# Reshaping a nanobody against stage V sporulation protein S

An arginine on a strand of stage V sporulation protein S, from Erysipelotrichales, lay at the heart of this binding site. The starting nanobody surrounded it with framework and loop residues, combining packing, hydrogen bonding and charge pairing.

Target sequence: MKNGNKVMKITKGVIRTEEGIQDIPAYVTKCSSSLMHFLEEGSTVTIKAMGNRAIANTMKTIARAGKLLETENKILEISTPVFILEKIADTDSELAVFNINVSVR

Starting nanobody: QVKLQESGGGLVQPGGSLRLSCASSVPIDRFDVMGWYRQAPGKQRELVAGINNLDDTSYADSVKGRFTISRDDAKNTVFLQMNSLTTEDTAVYYCNADVEWGGRDHDYWGQGTQVTVSS

The two are predicted to dock like this:
Amino acid sequence: MKNGNKVMKITKGVIRTEEGIQDIPAYVTKCSSSLMHFLEEGSTVTIKAMGNRAIANTMKTIARAGKLLETENKILEISTPVFILEKIADTDSELAVFNINVSVR
Amino acid sequence: QVKLQESGGGLVQPGGSLRLSCASSVPIDRFDVMGWYRQAPGKQRELVAGINNLDDTSYADSVKGRFTISRDDAKNTVFLQMNSLTTEDTAVYYCNADVEWGGRDHDYWGQGTQVTVSS
């Protein structure tokens, strides 16, 4: 039985420290584990990302999840990716947000 | 424009507590990282606490154990709970967010909220 649709936000994978903004170790591995958790529950997943590094991390996350599913004879399906414009509240400005849907066949 | 608005500052006695809020005009899960900075008179702005969309947190050594950063995505708000305040915590506190889009990093800052710790 499907658990419906889950939304994941994937970023460029950083944290602020006193030394500045630094990469989160193994960020793609963490994102892949979260994605696999939702897929194993029977959920479909919409991944949202903004910016070049976040989009790259999204594709790496999907590729890693697909490899893990292959060992279980399962196939990861993805939608055609799209950019969706999201309005900034109280302004006329919009942000382009990358969207891709992920499910197990 | 992305807008960040701080609130919750004020005057408090040493040992007291305050909770700062930072409301965002966009969903906060869009940002790569958010945080709080502070600037006391005559000093440079310094990091207080940071948080990302996985709830990984970081703190300046001077506030560890006393301050807690948190987020509420449904309210588009980041919080800073400040306990056991001392006069050394007196500063203007700024909310900050960073996100990459259009091939560039974008830094957004609030206007600041004053925190004054005085007996």
């Amino acid at each position: 039985m499907k658990n419906g649709n889950k939304v994941m936000k994937i970023t460029k994978g950083v944290i602020r420290t006193e030394e500045g903004i630094q990469d989160i170790p193994a960020y793609v591995t963490k994102c892949s584990s979260s994605l696999m958790h939702f897929l194993e529950e029977g959920s479909t997943v919409t991944i949202k990302a903004m910016g070049n590094r976040a989009i790259a991390n999204t594709m790496k996350t999907i590729a890693r999840a697909g490899k893990l599913l292959e060992t279980e004879n399962k196939i990861l399906e993805i939608s055609t990716p799209v950019f969706i414009l999201e309005k900034i509240a109280d302004t006329d400005s919009e942000l382009a947000v990358f969207n891709i849907n992920v499910s197990v066949r | 424009q992305v807008k960040l608005q701080e609130s919750g500052g004020g005057l408090v006695q040493p040992g007291g507590s305050l909770r700062l809020s930072c409301a965002s005009s966009v969903p906060i899960d869009r940002f790569d990282v958010m945080g709080w900075y502070r600037q006391a008179p005559g000093k440079q702005r310094e990091l207080v606490a940071g948080i990302n969309n996985l709830d990984d947190t970081s703190y300046a050594d001077s506030v560890k154990g006393r301050f807690t950063i948190s987020r509420d995505d449904a309210k588009n708000t980041v919080f800073l709970q400040m306990n056991s305040l001392t006069t050394e915590d007196t500063a203007v506190y700024y909310c900050n967010a960073d996100v990459e889009w259009g091939g560039r990093d974008h830094d957004y800052w609030g206007q600041g909220t004053q925190v004054t710790v005085s007996s």

All structures and binding outcomes here were computed, and none was measured. Numbering runs sequentially along each chain rather than by an antibody scheme, and the target's central arginine is Arg16. Each mutant was made from and compared with the best design so far, called the template.

## D29W+V33E

The double change D29W+V33E made predicted binding far weaker. In the binder's CDR1, Asp29 had formed a salt bridge with target Lys9, while Val33 had rested against target Val14, Ile15 and Arg16. No reliable complex emerged. Losing the charge pair or crowding a carboxylate against the strand could each have been responsible.

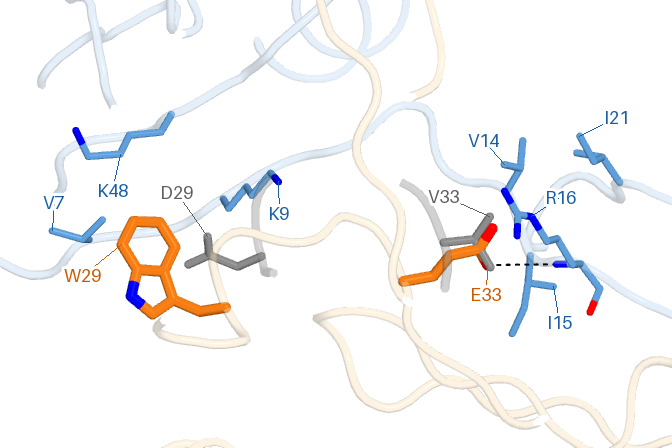
D29W+V33E near target Lys9, Val14, Ile15 and Arg16, with old side chains in gray, new ones in orange and target residues in blue. These views use one predicted model apiece and draw its polar contacts as dashes; the discussion ignores those that don't recur across predictions.

## S58R

S58R left predicted binding about the same, and the template stood. Ser58 in CDR2 had touched target Ile15 and hydrogen-bonded to the backbone of Arg16. Arginine gave up that bond but reached target Thr17, apparently an even trade.

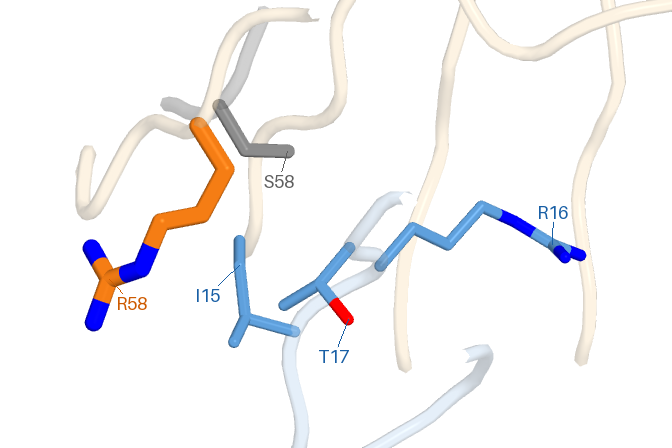
S58R beside target Ile15, Arg16 and Thr17.

## D32S

The D32S mutant was level with the template by the score and was not kept. Serine still touched target Lys12 but lacked the aspartate's salt bridge and hydrogen bond to the lysine's backbone. New links elsewhere, from binder Asn53 to target Thr11 and binder Asp56 to target Lys30, may have compensated.

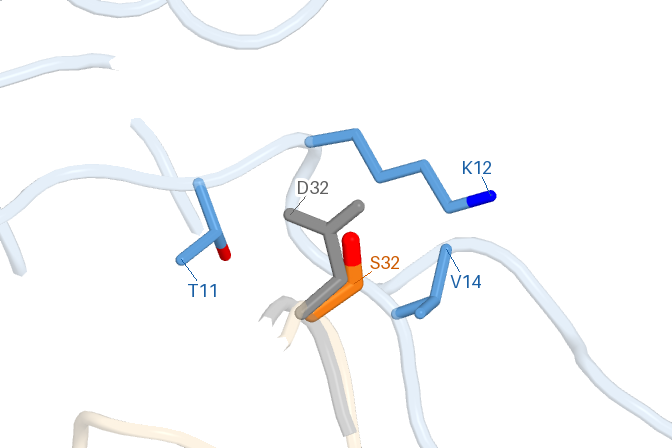
D32S with target Thr11, Lys12 and Val14.

## D32L+V33Q

With D32L+V33Q, the nanobody was predicted to bind far more weakly, and its placement became uncertain. Leucine removed the charge facing target Lys12, and glutamine put a longer, polar group where valine had met the target strand. Their separate costs could not be determined.

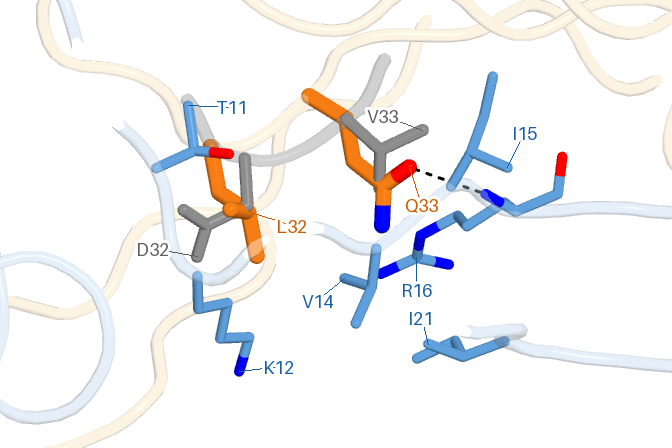
D32L+V33Q near target Lys12, Val14, Ile15 and Arg16.

## V33Y+N96K

V33Y+N96K was far inferior by the score. Asn96 in CDR3 had hydrogen-bonded to target Arg16, which binder Val33 also touched. Lysine may have repelled that arginine, and tyrosine may have been too large, but there was no trustworthy structure to check either idea against.

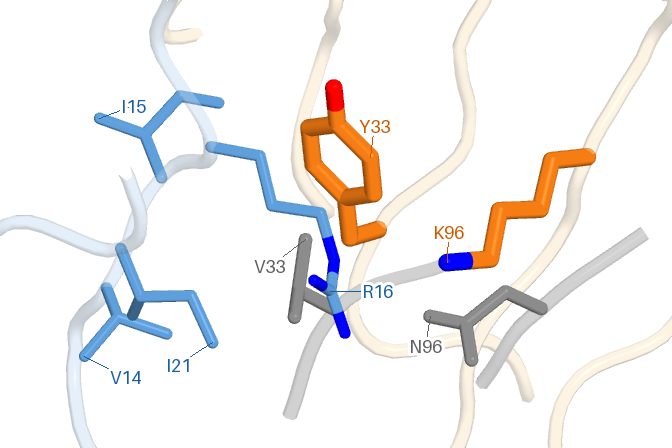
V33Y+N96K beside target Val14, Ile15, Arg16 and Ile21.

## R30N+E100L

Predicted binding was much weaker for R30N+E100L, which found no convincing position on the target. Binder Arg30 had paired with target Glu86, and Glu100 in CDR3 had hydrogen-bonded to the backbone of target Asn52 and Arg53. A leucine side chain cannot make such bonds, though either change could have contributed.

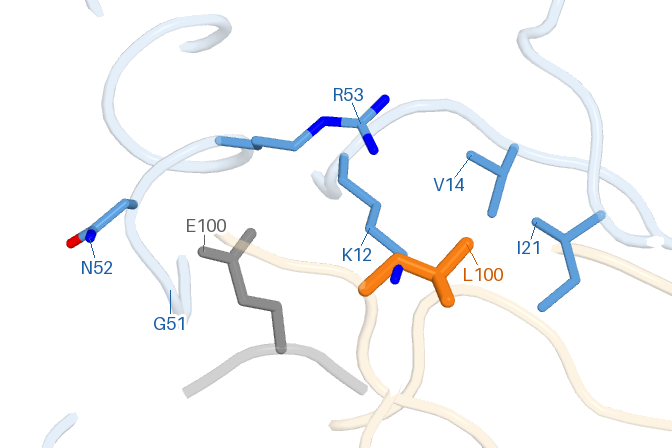
E100L laid onto the earlier design's pose, near target Gly51, Asn52 and Arg53.

## N53D

The N53D mutant was predicted to bind more tightly and became the template. Asn53 in CDR2 had touched target Thr11 and hydrogen-bonded to the backbone of Lys9. Aspartate instead packed against and hydrogen-bonded to both Thr11 and Tyr27 of the target, while binder Leu54 gained contact with target Lys30. A carboxylate is a good acceptor for hydroxyl groups, and its charge probably suited this lysine-rich surface.

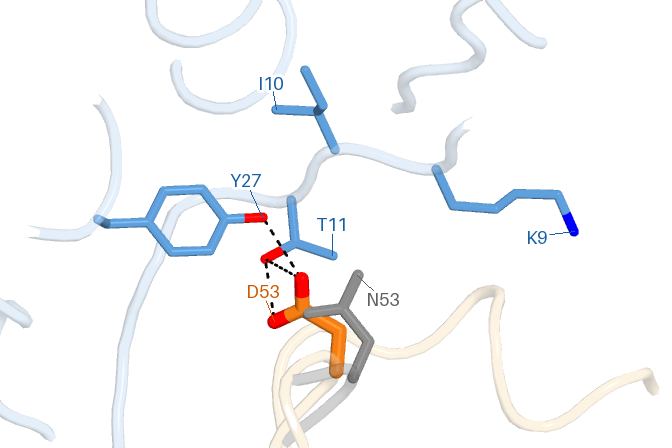
N53D among target Lys9, Thr11 and Tyr27.

## D56F

D56F weakened predicted binding. In the new template, Asp56 of CDR2 formed a salt bridge with target Lys30. Phenylalanine lay against that lysine and target Ile24, but the added nonpolar contact apparently did not repay the lost charge pair.

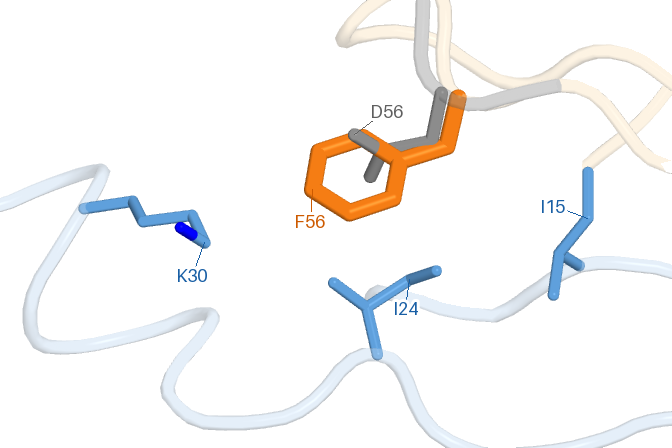
D56F near target Ile15, Ile24 and Lys30.

## S58A+V99T

By the score, S58A+V99T was inferior. Alanine touched target Thr17 but lacked the hydroxyl that had bonded to the backbone of Arg16. Threonine in CDR3 met target Met50, as valine had. Elsewhere, binder Gln1 gained a hydrogen bond to target Ser93, and binder Asp32 lost its bond to the target's Lys12 backbone. Neither change could be blamed alone.

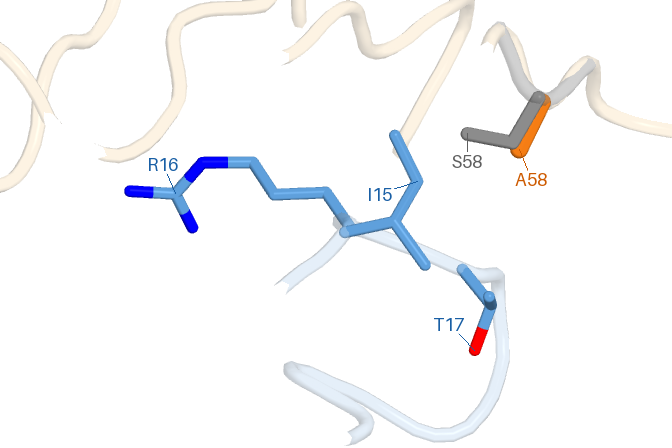
S58A with target Ile15, Arg16 and Thr17.

## G102N

G102N made no appreciable difference to predicted binding and was set aside. Neither glycine nor asparagine at this CDR3 position kept a lasting contact with the target, which probably explains the indifference.

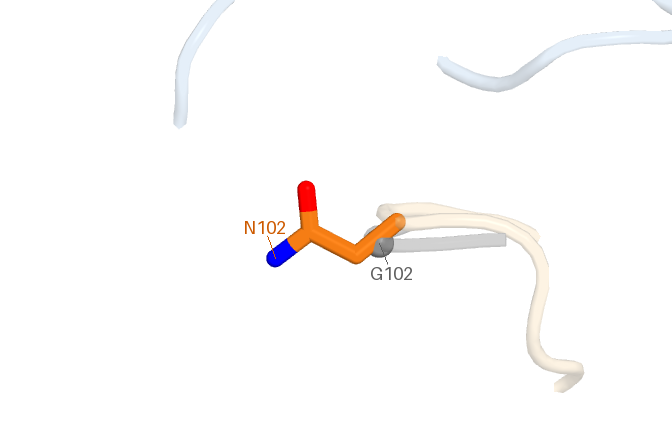
G102N, with no target residue close enough to be drawn.

## V33N

V33N was predicted to bind more weakly than the template. Asparagine still touched target Arg16 but no longer reached Val14 or Ile15. The rest of CDR1 adjusted, gaining backbone hydrogen bonds to target Lys9 while binder Asp29 lost its salt bridge there. This single change suggested that a compact, nonpolar side chain suited the strand, consistent with the earlier double mutants that replaced Val33.

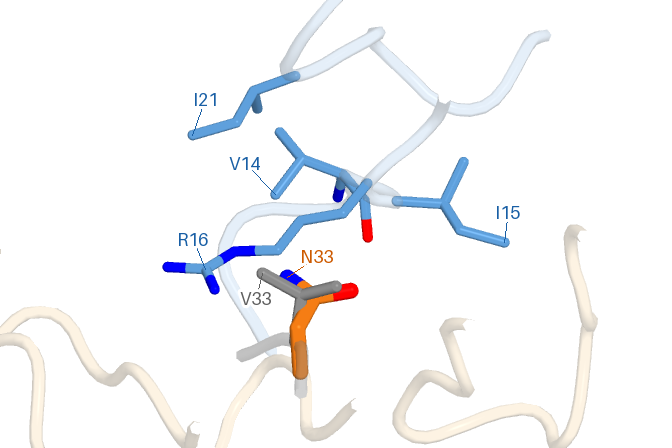
V33N facing target Val14, Ile15 and Arg16.

## D53W+W101M

Combining D53W+W101M left predicted binding far weaker, with no dependable model of the complex. Tryptophan put a bulky ring where aspartate had bonded to target Thr11 and Tyr27. Methionine removed the CDR3 ring that had rested on target Leu95. Crowding, lost packing or both may have mattered.

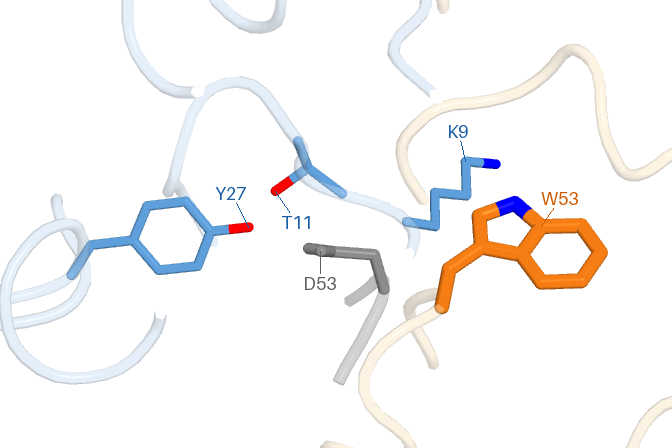
D53W near target Lys9, Thr11 and Tyr27.

## D32S on the N53D template

Made on the template carrying Asp53, D32S was inferior by the score. Serine again lost the salt bridge and backbone hydrogen bond to target Lys12, and the only gain was contact between binder Leu47 and target Glu18. The links to target Thr11 and Lys30 that had accompanied this change before were already present, so perhaps they could no longer offset the loss.

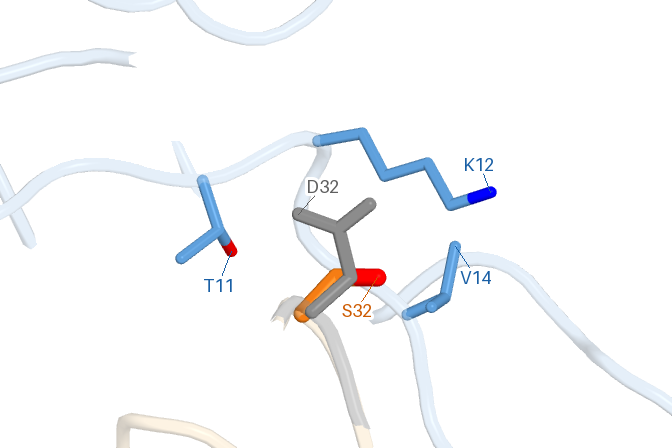
D32S beside target Thr11, Lys12 and Val14.

## N96E+E100W

Predicted binding was weaker with N96E+E100W. Glu96 did form a salt bridge with target Arg16, but Trp100, lying against target Met50 and Gly51, lost the hydrogen bonds to the backbone of Asn52 and Arg53. CDR1 also shed contacts with target Lys9, Lys12 and Val14. An attractive new charge pair was not enough to carry the combination.

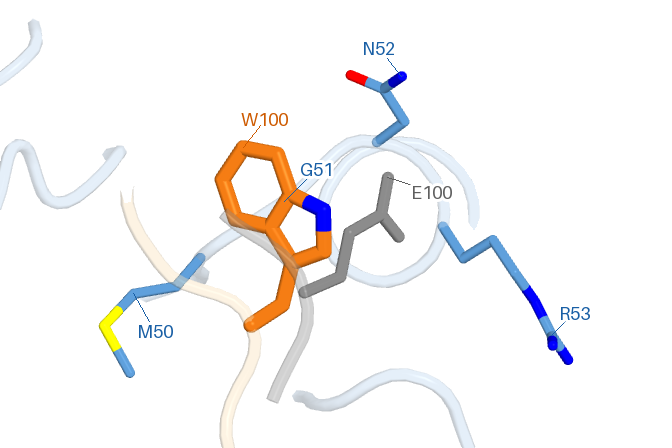
E100W with target Met50, Gly51, Asn52 and Arg53.

## N52F

N52F proved far inferior by the score and could not be placed reliably. The binder's Asn52, in CDR2, had hydrogen-bonded to the backbone of target Val14 and touched Ile15. Phenylalanine has no polar group for that bond and was probably too bulky so close to the strand.

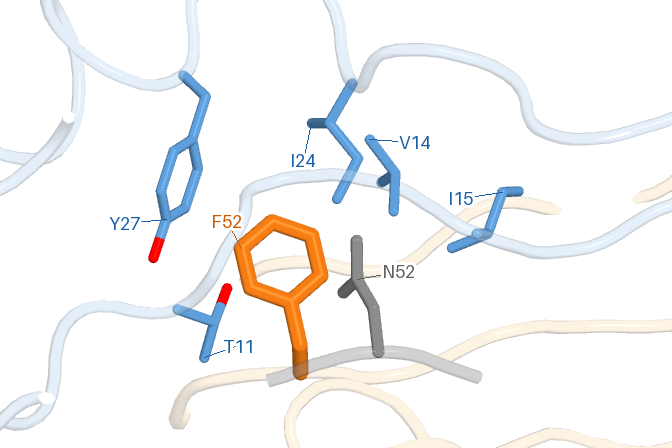
N52F near target Val14, Ile15 and Tyr27.

## V26P

V26P was superior by the score and joined N53D in the template. Val26 in CDR1 had touched target Ile88, whereas proline had no persistent partner. Binder Trp101 regained contact with target Met50, and binder Asp32 lost its bond to the target's Lys12 backbone. These contacts did not clearly explain the gain, although proline may have favored a useful loop shape.

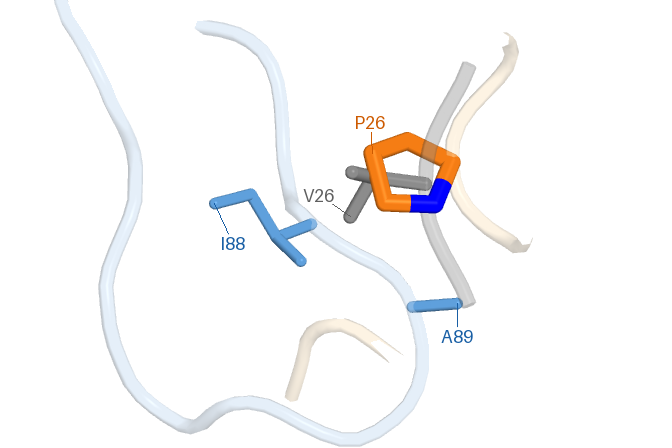
V26P beside target Ile88 and Ala89.

## R30F+W101Y

Predicted binding was stronger with R30F+W101Y, and both changes were carried forward. Binder Arg30 had formed a salt bridge with target Glu86. Phenylalanine instead settled against target Met50, Ile88 and Leu95, with a backbone hydrogen bond to Lys9. Binder Tyr101 kept tryptophan's contact with Leu95 but not Met50. The rings plausibly shared this hydrophobic patch to better effect, though neither change was tested alone.

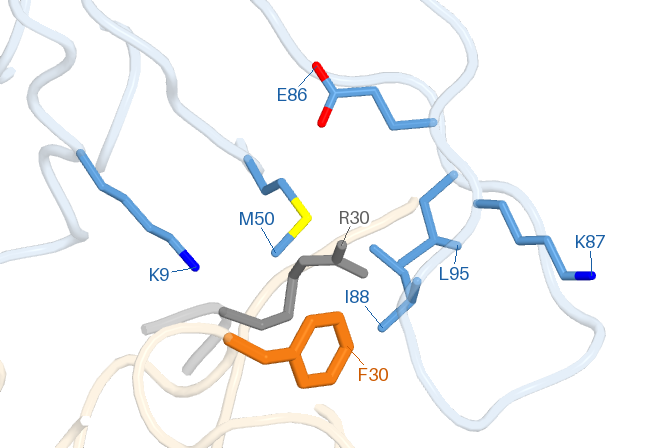
R30F among target Lys9, Met50, Glu86, Ile88 and Leu95.

## D53H

The D53H mutant was predicted to bind far more weakly. Histidine preserved the hydrogen bonds to target Thr11 and Tyr27 and lost only the packing against Tyr27. That seemed too little to explain so large a drop, pointing to aspartate's negative charge or small size.

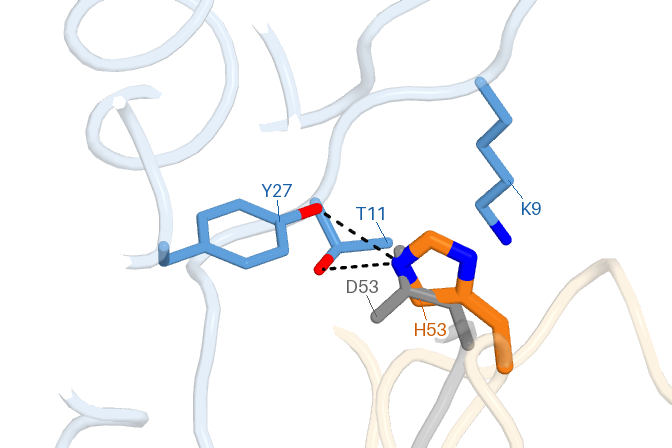
D53H with target Lys9, Thr11 and Tyr27.

## D53Y

D53Y was far inferior to the template by the score. Tyrosine leaned on target Lys9 and Thr11 but lost the hydrogen bonds to Thr11 and Tyr27. Binder Asp32 also parted from target Thr11, and binder Leu54 from target Lys30, as though the ring had disturbed its surroundings.

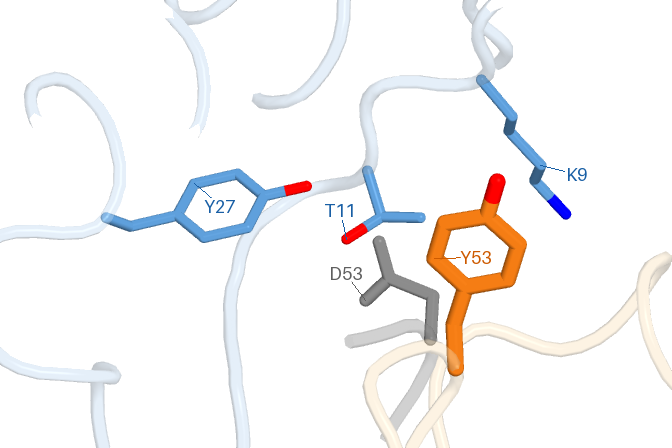
D53Y beside target Lys9, Thr11 and Tyr27.

## The design with V26P+R30F+N53D+W101Y

The best design overall carried V26P+R30F+N53D+W101Y. It was far superior to the starting nanobody by the score, and its interface was predicted with confidence.

Final nanobody: QVKLQESGGGLVQPGGSLRLSCASSPPIDFFDVMGWYRQAPGKQRELVAGINDLDDTSYADSVKGRFTISRDDAKNTVFLQMNSLTTEDTAVYYCNADVEYGGRDHDYWGQGTQVTVSS

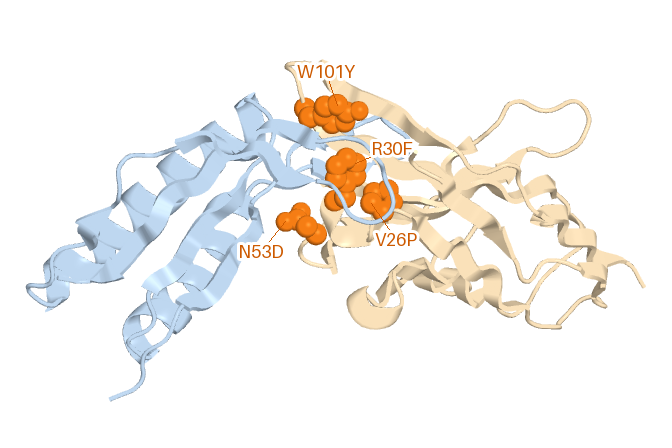
The final complex, with the target in pale blue, the binder in pale orange and side chains that differ from the start as orange spheres.

## What this target wants from a binder

The predictions favored acidic side chains facing the target's basic ones. Binder Asp32, Asp98 and Asp105 paired with target Lys12, binder Asp56 with Lys30, and binder Glu100 with Arg53. Target Arg16 was held by binder Tyr37, Leu47, Asn96 and Asp107. Several of these positions were never varied, so their importance was inferred from structure alone.

Near the target's central strand, the models preferred compact binder residues: nonpolar Val33, Asn52 for its bond to the backbone, and Asp53 facing target Thr11 and Tyr27. Aromatic rings suited the target's Met50, Ile88 and Leu95 patch, where binder Phe30 and Tyr101 were favored as a pair. Proline at binder position 26 helped without a lasting contact of its own.

The predictions argued against rings at binder positions 52, 53 and 56, a polar replacement for Val33, and removing the charge of Asp32 once Asp53 was present. Hydrophobic replacements for Glu100 also fared poorly, though only in double mutants. Overall, they favored keeping new bulk for the hydrophobic patch and meeting the polar surface with short, complementary side chains.